# Side-chain changes in a minibinder against a Haloferula 4Fe-4S protein

Target, a 4Fe-4S cluster-binding domain-containing protein from Haloferula (possibly one domain of it): MSSPLRYAAHTVGTLEVPDEIALIFTISGCPLSCPGCHSADLRDADRGRILNAPSFQSLLERYAGLASCVCFLGGEWQADELIDRLRTARRHGYRTCLYTGSTQVDDAIAVHLDFLKLGPYIAALGGLDNPQTNQRFLDLRTGEDLTHRFQNVAERLRAAA

Starting binder, 63 residues: SRDEEMEEELDEILEEYREKGESKFELLRKLVEAVNSFTNEYDEERNYEQRERAKEIVERKER

The predicted pose of the binder on its target:
Amino acid sequence: MSSPLRYAAHTVGTLEVPDEIALIFTISGCPLSCPGCHSADLRDADRGRILNAPSFQSLLERYAGLASCVCFLGGEWQADELIDRLRTARRHGYRTCLYTGSTQVDDAIAVHLDFLKLGPYIAALGGLDNPQTNQRFLDLRTGEDLTHRFQNVAERLRAAA
Amino acid sequence: SRDEEMEEELDEILEEYREKGESKFELLRKLVEAVNSFTNEYDEERNYEQRERAKEIVERKER
């Protein structure tokens, strides 16, 4: 039996997935055997609440018609559980997104994703909003690299007003 | 915890919406404002972006 997915929090955001209102889950339990990828807040495998199928479905129903995309921050280390949640989200009409610190993701997971953020956070290169970022945000439906959509957002929104 | 407080406020906003029947945009605005009030990143630029994106997305969909 696979270990359960655990999450620290769910939240709602409009900046994590372009053109989407995202229901965002911060997944805890990053394995200690992952060299160079540390987060003190997420290393404890027992941290967080269990995101089992019934609990996840209840949240999807609560945000139905409001949120349009489910976005997992992490969780690929529990692939079977993550895949089940991604399939459930799609059955409920949500697009799906994964943010990973890895430079690639298993195809078994990727086939259930509409969007994918790749790459570790490197402070000198910054996140997706930094033009020099090593991170990439991909639309897997089209193959398009959407990383540019994260840059100069406030300036573009003010100009369009 | 701060995360749990945020989730509780989000839940309360959703419950109130279900009872009162407010518009979807008003609900999203309240949710985004609650999230903004709980972030440790007190970045007015980011908060502005989040609010304007929410408005744009809802208006596009509710035509």
């Amino acid at each position: 039996m696979s270990s359960p997915l655990r999450y620290a929090a769910h939240t709602v955001g409009t900046l994590e997935v372009p053109d989407e209102i995202a229901l965002i889950f911060t997944i805890s339990g990053c394995p200690l055997s992952c060299p160079g990828c540390h987060s003190a807040d997420l290393r404890d495998a027992d941290r967080g609440r269990i995101l089992n199928a019934p609990s996840f479905q209840s949240l999807l129903e609560r945000y139905a018609g409001l949120a349009s995309c489910v976005c997992f921050l992490g969780g690929e280390w529990q692939a079977d559980e993550l895949i089940d949640r991604l399939r459930t989200a799609r059955r409920h009409g949500y697009r799906t997104c994964l943010y990973t610190g890895s430079t690639q993701v298993d195809d078994a997971i990727a086939v259930h994703l509409d969007f994918l953020k790749l790459g570790p956070y490197i402070a000198a290169l910054g996140g997706l909003d930094n033009p020099q970022t090593n991170q990439r945000f991909l639309d897997l439906r089209t193959g398009e690299d959407l990383t540019h959509r994260f840059q100069n957002v406030a300036e573009r929104l003010r100009a369009a007003a | 915890s701060r995360d749990e407080e945020m989730e509780e406020e989000l839940d309360e906003i959703l419950e109130e919406y279900r009872e009162k029947g407010e518009s979807k945009f008003e609900l999203l605005r309240k949710l985004v404002e609650a999230v903004n009030s709980f972030t440790n990143e007190y970045d007015e630029e980011r908060n502005y972006e989040q609010r304007e994106r929410a408005k744009e997305i809802v208006e596009r969909k509710e035509r």

The site comprised a target strand around His10 and Val12, the adjoining Thr14–Ile21 segment, the Arg62–Leu66 stretch and a helix bearing Val153 and Leu157. The binder faced it with three helices.

All structures, and all gains, losses and neutral effects described here, were computational estimates rather than measurements. Each variant was built from and compared with the reference, the best design up to that point.

## The target strand and the Val153 helix

Changing binder glutamate 7 to lysine was predicted to weaken binding greatly. Glu7, in helix 1, had hydrogen-bonded to the backbone of target His10 and formed a salt bridge with target Arg49. The variant had no reliable pose, plausibly because lysine cannot accept that hydrogen bond and would repel the arginine.

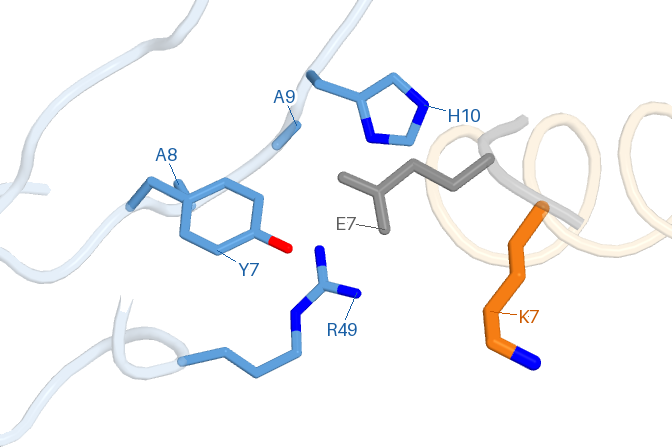
Glutamate 7 to lysine, overlaid on the reference pose near target His10 and Arg49, with the old side chain gray, the new one orange and target residues blue. In every panel, a dashed line is a polar contact in that particular model; only those that persist from model to model count as bonds in the text.

Glutamate 49 to leucine, in helix 3, was expected to enhance affinity. Both side chains lay against target Leu15, Val153, Ala154 and Leu157, a nonpolar patch that probably suited a hydrocarbon better than a carboxylate. This variant became the reference.

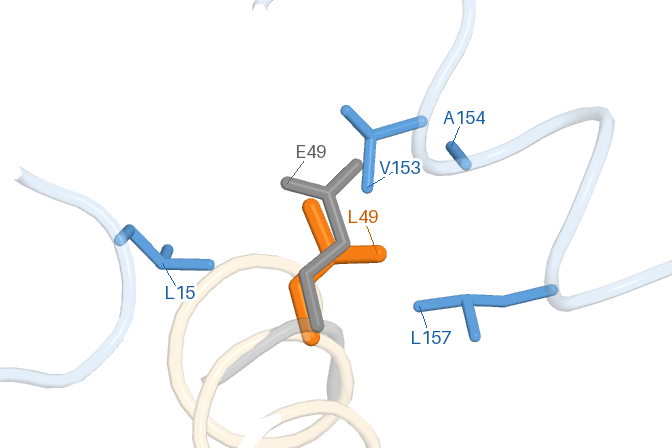
Glutamate 49 to leucine, with target Leu15, Val153, Ala154 and Leu157.

Computed binding fell sharply with leucine 31 to arginine and glutamate 45 to aspartate. Leu31, in helix 2, had rested on target Val12, whereas Glu45 only grazed target Ala154. No dependable pose emerged. A charge at the nonpolar contact was the likelier cause, although the changes were not separated.

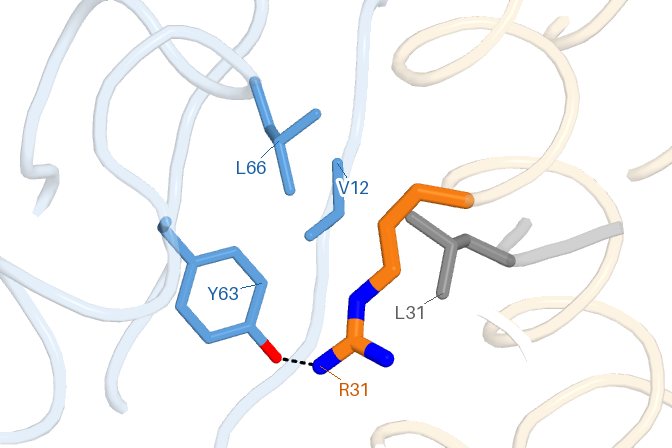
Leucine 31 to arginine, with target Val12, Tyr63 and Leu66.

Together, glutamate 4 to tyrosine, leucine 31 to valine and alanine 54 to glutamine were predicted to destabilize the complex severely. Glu4 and Ala54 had made only marginal contact with target Arg49 and Thr14, respectively. Valine may have been too short to reach target Val12, but the uncertain pose left this unresolved.

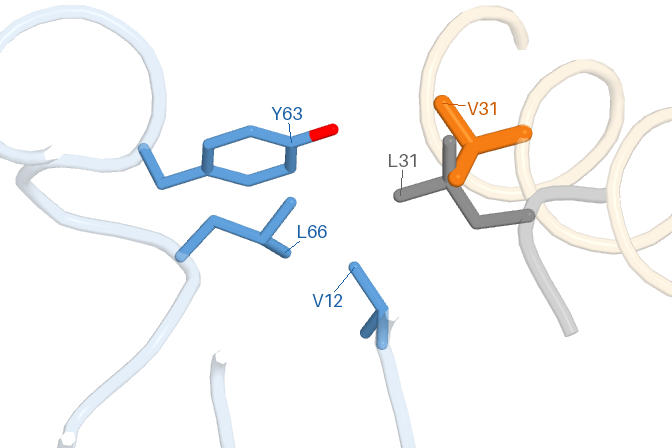
Leucine 31 to valine, overlaid on the reference pose beside target Val12, Tyr63 and Leu66.

Arginine 51 to isoleucine was predicted to boost binding and was carried forward. Neither side chain at this helix 3 position touched the target consistently, and binder Leu49 lost its contact with target Leu157, so the contacts did not explain the gain.

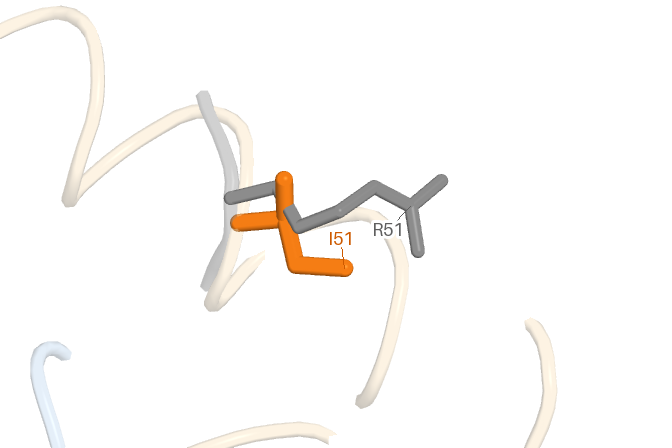
Arginine 51 to isoleucine, with no target residue close enough to draw.

## The Ile21 and Leu66 surface and its flanks

Replacing leucine 28 with glycine was expected to reduce affinity substantially. Leu28 had bridged target Ile21 and Leu66, and without it the binder could not be placed with confidence. Glycine removed the nonpolar side chain and may also have loosened helix 2.

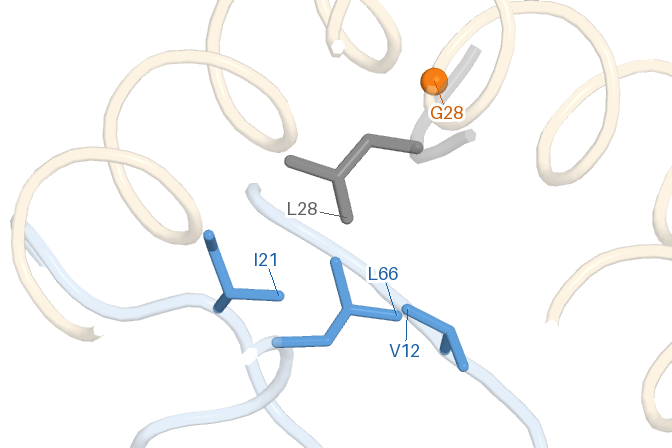
Leucine 28 to glycine, overlaid on the reference pose near target Val12, Ile21 and Leu66.

Glutamate 7 to aspartate, tyrosine 48 to tryptophan and alanine 54 to serine were jointly predicted to diminish binding markedly. Asp7 kept the salt bridge to target Arg49 but lost the bond to the target His10 backbone, perhaps for lack of reach. Trp48 gained packing against target Leu157 and Arg158, while Ser54 remained peripheral. The added contacts evidently did not compensate.

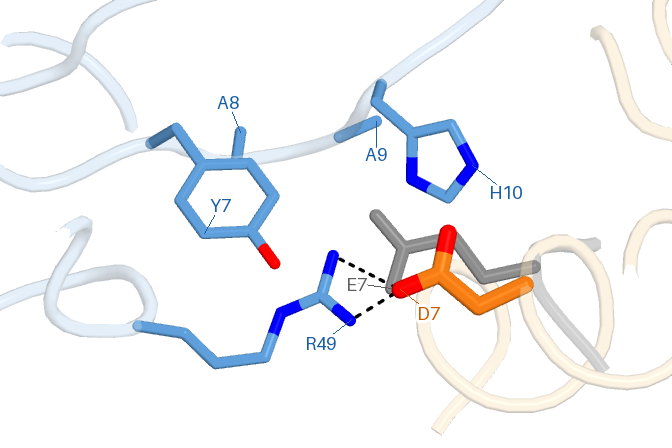
Glutamate 7 to aspartate, with target Ala9, His10 and Arg49.

With leucine 14 to valine, tyrosine 42 to glycine and lysine 61 to arginine, computed binding went up. Val14 retained target Tyr63 and added Leu66, while loop position 42 had no stable target contact before or after. Lys61 had only brushed target Ser68, whereas Arg61 hydrogen-bonded to it and to the target Asp19 backbone and paired with target Glu20. Arginine's branched tip can serve several partners, which may have offset the nearby positive charge of target Arg95. No change was isolated, and all three were retained.

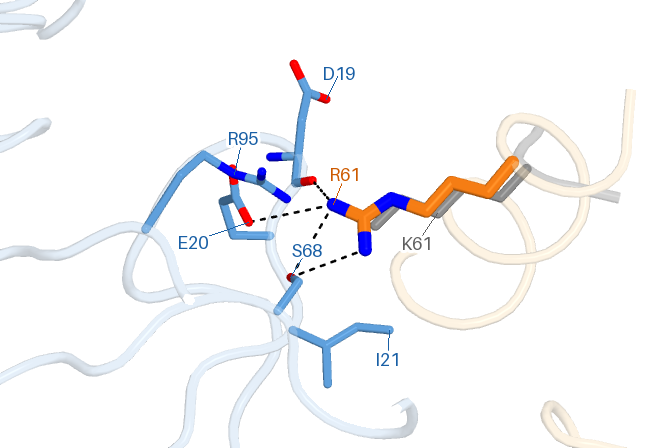
Lysine 61 to arginine, with target Asp19, Glu20, Ser68 and Arg95.

Leucine 27 to alanine with glutamine 50 to glutamate was predicted to stabilize the complex, and both entered the reference. Ala27 largely withdrew from target Leu66, while binder Leu28 gained contact with that residue and binder Leu31 with target Tyr63. Glu50 preserved backbone hydrogen bonding with target Thr14 but brought a like charge near target Glu16. Repacking along helix 2 was one possible source of the gain.

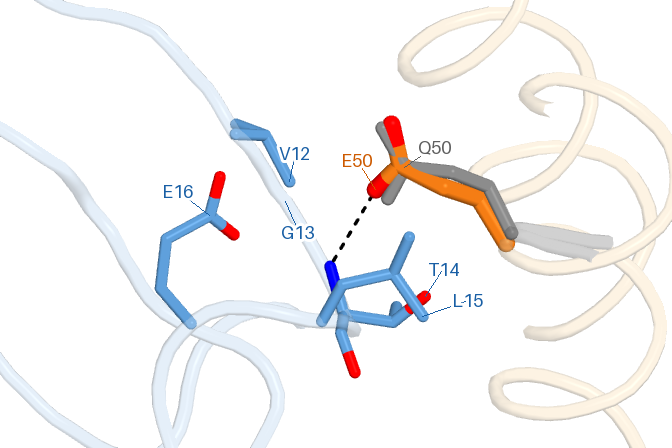
Glutamine 50 to glutamate, with target Thr14, Leu15 and Glu16.

Lysine 24 to proline left computed binding about the same and was not adopted. Proline gave up the hydrogen bond to the target Gly65 backbone and most of the packing on target Leu66. Binder Arg61 also lost its links to target Asp19 and Glu20, although it and binder Arg18 found new backbone partners, which may have balanced the losses.

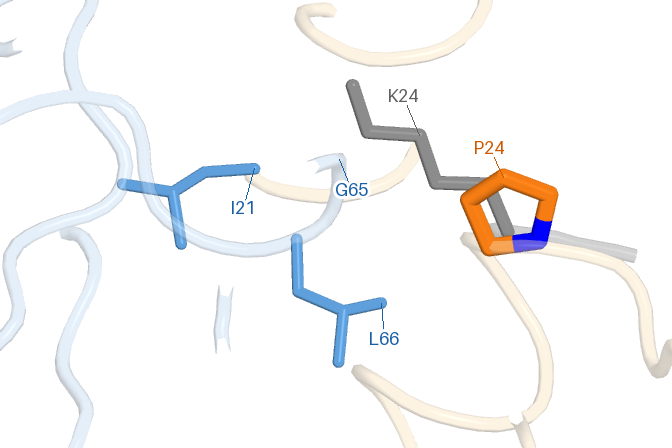
Lysine 24 to proline, with target Ile21, Gly65 and Leu66.

## The Leu15 and Val12 patches

The pair glutamate 15 to serine and arginine 53 to leucine was predicted to strengthen binding. Ser15 formed a hydrogen bond to target Arg62, where glutamate had made no lasting contact. Arg53 had only skimmed target Thr14 and Val153, whereas Leu53 packed against both and against target Leu15 and Leu157, suggesting a better match to this largely nonpolar patch. Binder Leu49 lost contact with those two leucines, but binder Glu52 reached Leu157 and binder Glu56 paired with target Arg156. Both changes were kept, their separate contributions unknown.

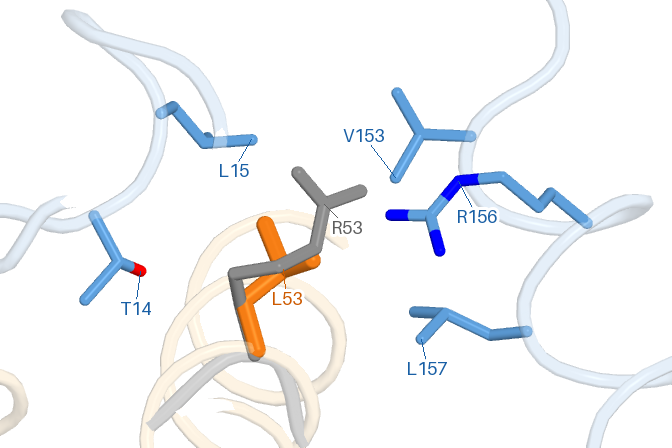
Arginine 53 to leucine, with target Thr14, Leu15, Val153 and Leu157.

Changing leucine 31 to glutamate was expected to reduce affinity. Glu31 still touched target Val12 but lost Tyr63, and binder Val14 lost target Leu66. This isolated change supported the inference that a charge fitted poorly among these nonpolar groups.

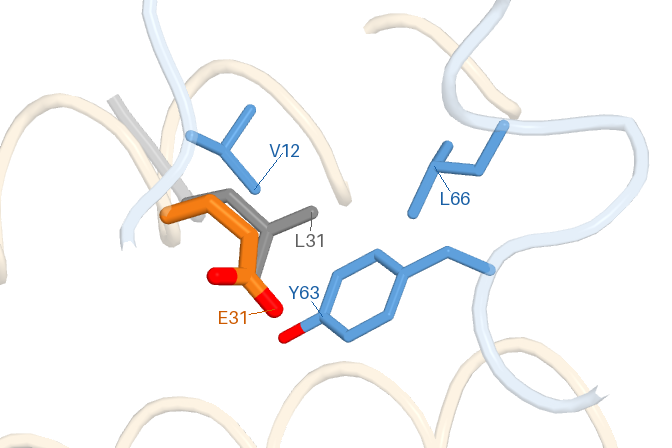
Leucine 31 to glutamate, with target Val12, Tyr63 and Leu66.

Methionine 6 to glutamine, lysine 24 to leucine and glutamate 50 to arginine sent computed binding steeply down. Gln6 exchanged packing on target Thr11 for a hydrogen bond, and Leu24 could not bond to the target Gly65 backbone. Arg50 removed the like-charge pairing with target Glu16 but kept only its own backbone bond to target Thr14. Binder Leu31 also lost both packing partners. Since proline had been tolerated at position 24, the lost Gly65 bond alone seemed an insufficient explanation.

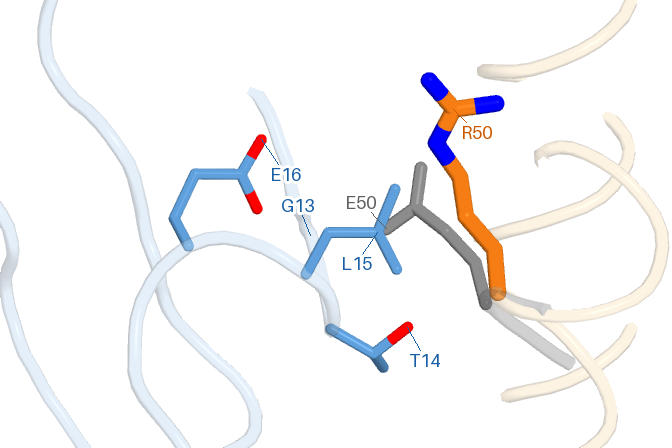
Glutamate 50 to arginine, with target Thr14, Leu15 and Glu16.

Glutamate 52 to lysine was predicted to destabilize the complex greatly. Glu52 had lain against target Leu157, but lysine made no consistent contact and the binder adopted a different pose. Repulsion from the arginines on that target helix was conceivable, though the packing contact alone did not account for so large an effect.

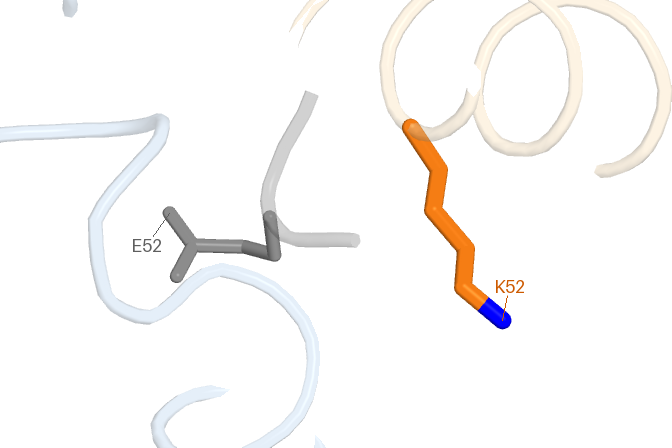
Glutamate 52 to lysine, with the old binder overlaid on the new pose and no target residue close enough to draw.

## Polar contacts around the nonpolar center

A large drop in computed binding followed leucine 10 to phenylalanine, arginine 46 to glutamate and arginine 60 to histidine. Phe10 made firmer contact with target Thr11, which binder Met6 lost. Glu46 gave up the packing on target Leu15 and the salt bridge to Glu16, and His60 lost the salt bridge to target Asp19. Removing two positive partners from this acidic segment probably contributed.

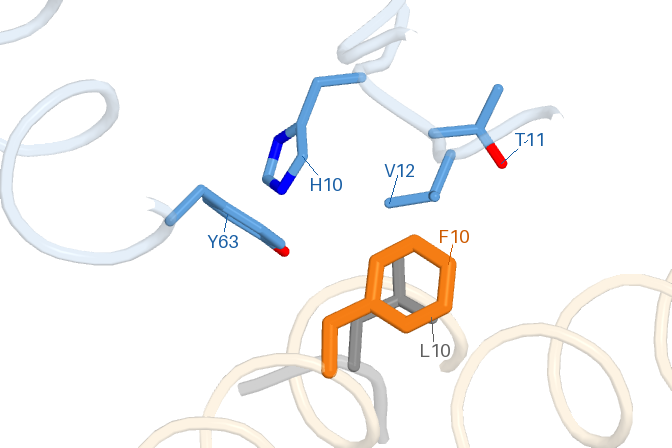
Leucine 10 to phenylalanine, with target His10, Thr11, Val12 and Tyr63.

The combination of glutamate 7 to aspartate, leucine 31 to methionine and arginine 46 to glutamine was predicted to weaken binding. Asp7 again missed the target His10 backbone, and Gln46 kept target Leu15 but not the salt bridge to Glu16. Met31 added target Leu66 to the existing packing, so the lost polar bonds were the more apparent liabilities.

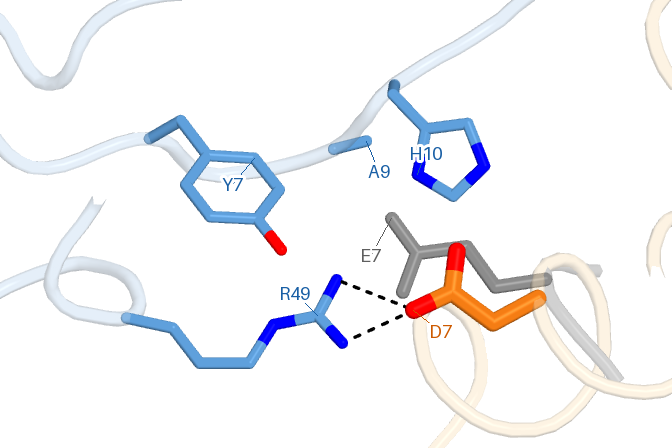
Glutamate 7 to aspartate, with target Tyr7, Ala9, His10 and Arg49.

Lengthening aspartate 11 to glutamate was predicted to diminish binding. The salt bridge to target Arg62 survived, but the hydrogen bond from the binder backbone to that residue did not, and packing shifted elsewhere. The shorter acid may have held helix 1 at a more suitable distance.

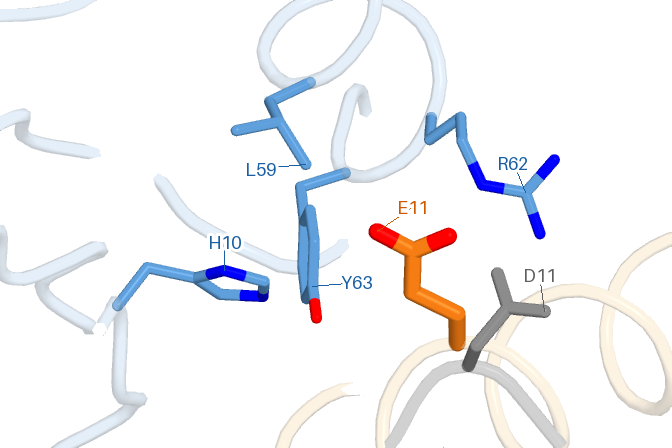
Aspartate 11 to glutamate, with target His10, Arg62 and Tyr63.

Arginine 18 to tryptophan with leucine 49 to phenylalanine was expected to reduce affinity sharply. Arg18 had bonded to the backbone of target Arg62 and Ala64, and Leu49 had rested on target Val153 and Ala154. The pose shifted and neither aromatic residue held a contact, suggesting that one or both fitted poorly.

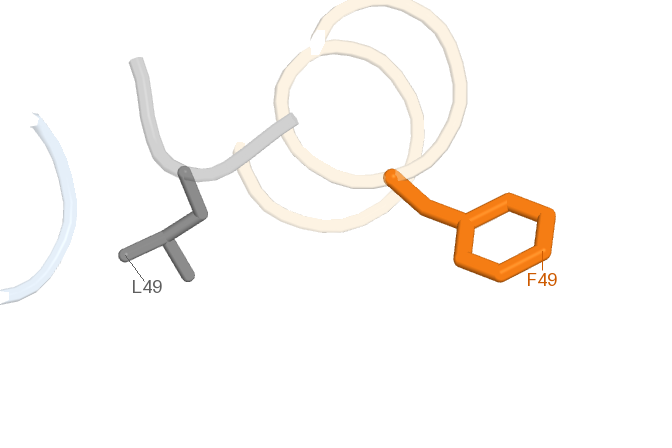
Leucine 49 to phenylalanine, with the old binder overlaid on the new pose and no target residue close enough to draw.

Computed binding went down with arginine 18 to methionine and leucine 53 to isoleucine. Met18 could not donate the hydrogen bonds to the target backbone. Ile53 only grazed the patch that leucine had covered, perhaps because it branches closer to the main chain. Binder Leu31 also lost target Val12 and Tyr63, and the effects could not be separated.

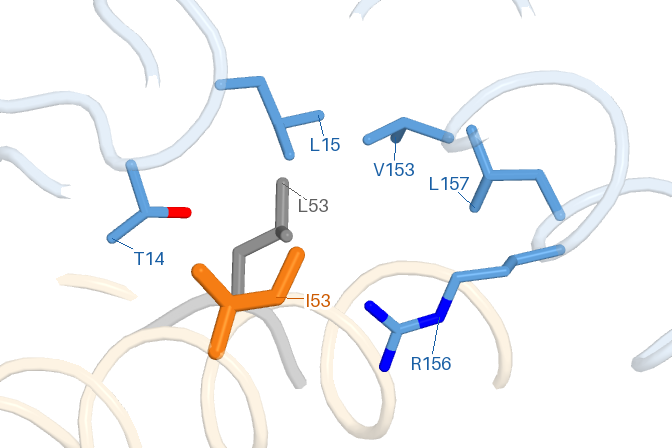
Leucine 53 to isoleucine, with target Thr14, Leu15, Val153, Arg156 and Leu157.

## The resulting complex

The best design carried Val14, Ser15, Ala27, Gly42, Leu49, Glu50, Ile51, Leu53 and Arg61. Its modelled interface was confident, and it was predicted to bind far more strongly than the starting design.

Final binder: SRDEEMEEELDEIVSEYREKGESKFEALRKLVEAVNSFTNEGDEERNYLEIELAKEIVERRER

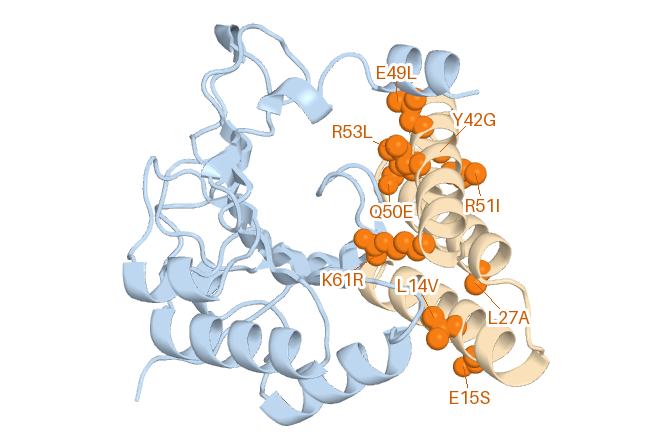
The final complex, with the target pale blue, the binder pale orange and side chains that differ from the start shown as orange spheres.

The predictions favored two nonpolar clusters. Binder Val14, Leu28 and Leu31 together covered target Val12, Ile21, Tyr63 and Leu66, while binder Leu49 and Leu53 covered target Leu15, Val153, Ala154 and Leu157.

Around these, the favored polar groups matched the target in both charge and length. Binder Glu7 engaged target His10 and Arg49, binder Asp11 and Ser15 met target Arg62, and binder Glu50 bonded to target Thr14. Binder Arg18 supplied hydrogen bonds to the target backbone, and binder Arg46, Arg60 and Arg61 paired with target Glu16, Asp19 and Glu20. Several of these preferences rested only on combined changes.

Single changes argued most directly against lysine at binder positions 7 and 52, glycine at 28, and glutamate at 11, 31 and 49. More tentatively, the predictions disfavored aromatic bulk at 18 or 49, isoleucine at 53 and removal of the arginines facing the target's acidic segment.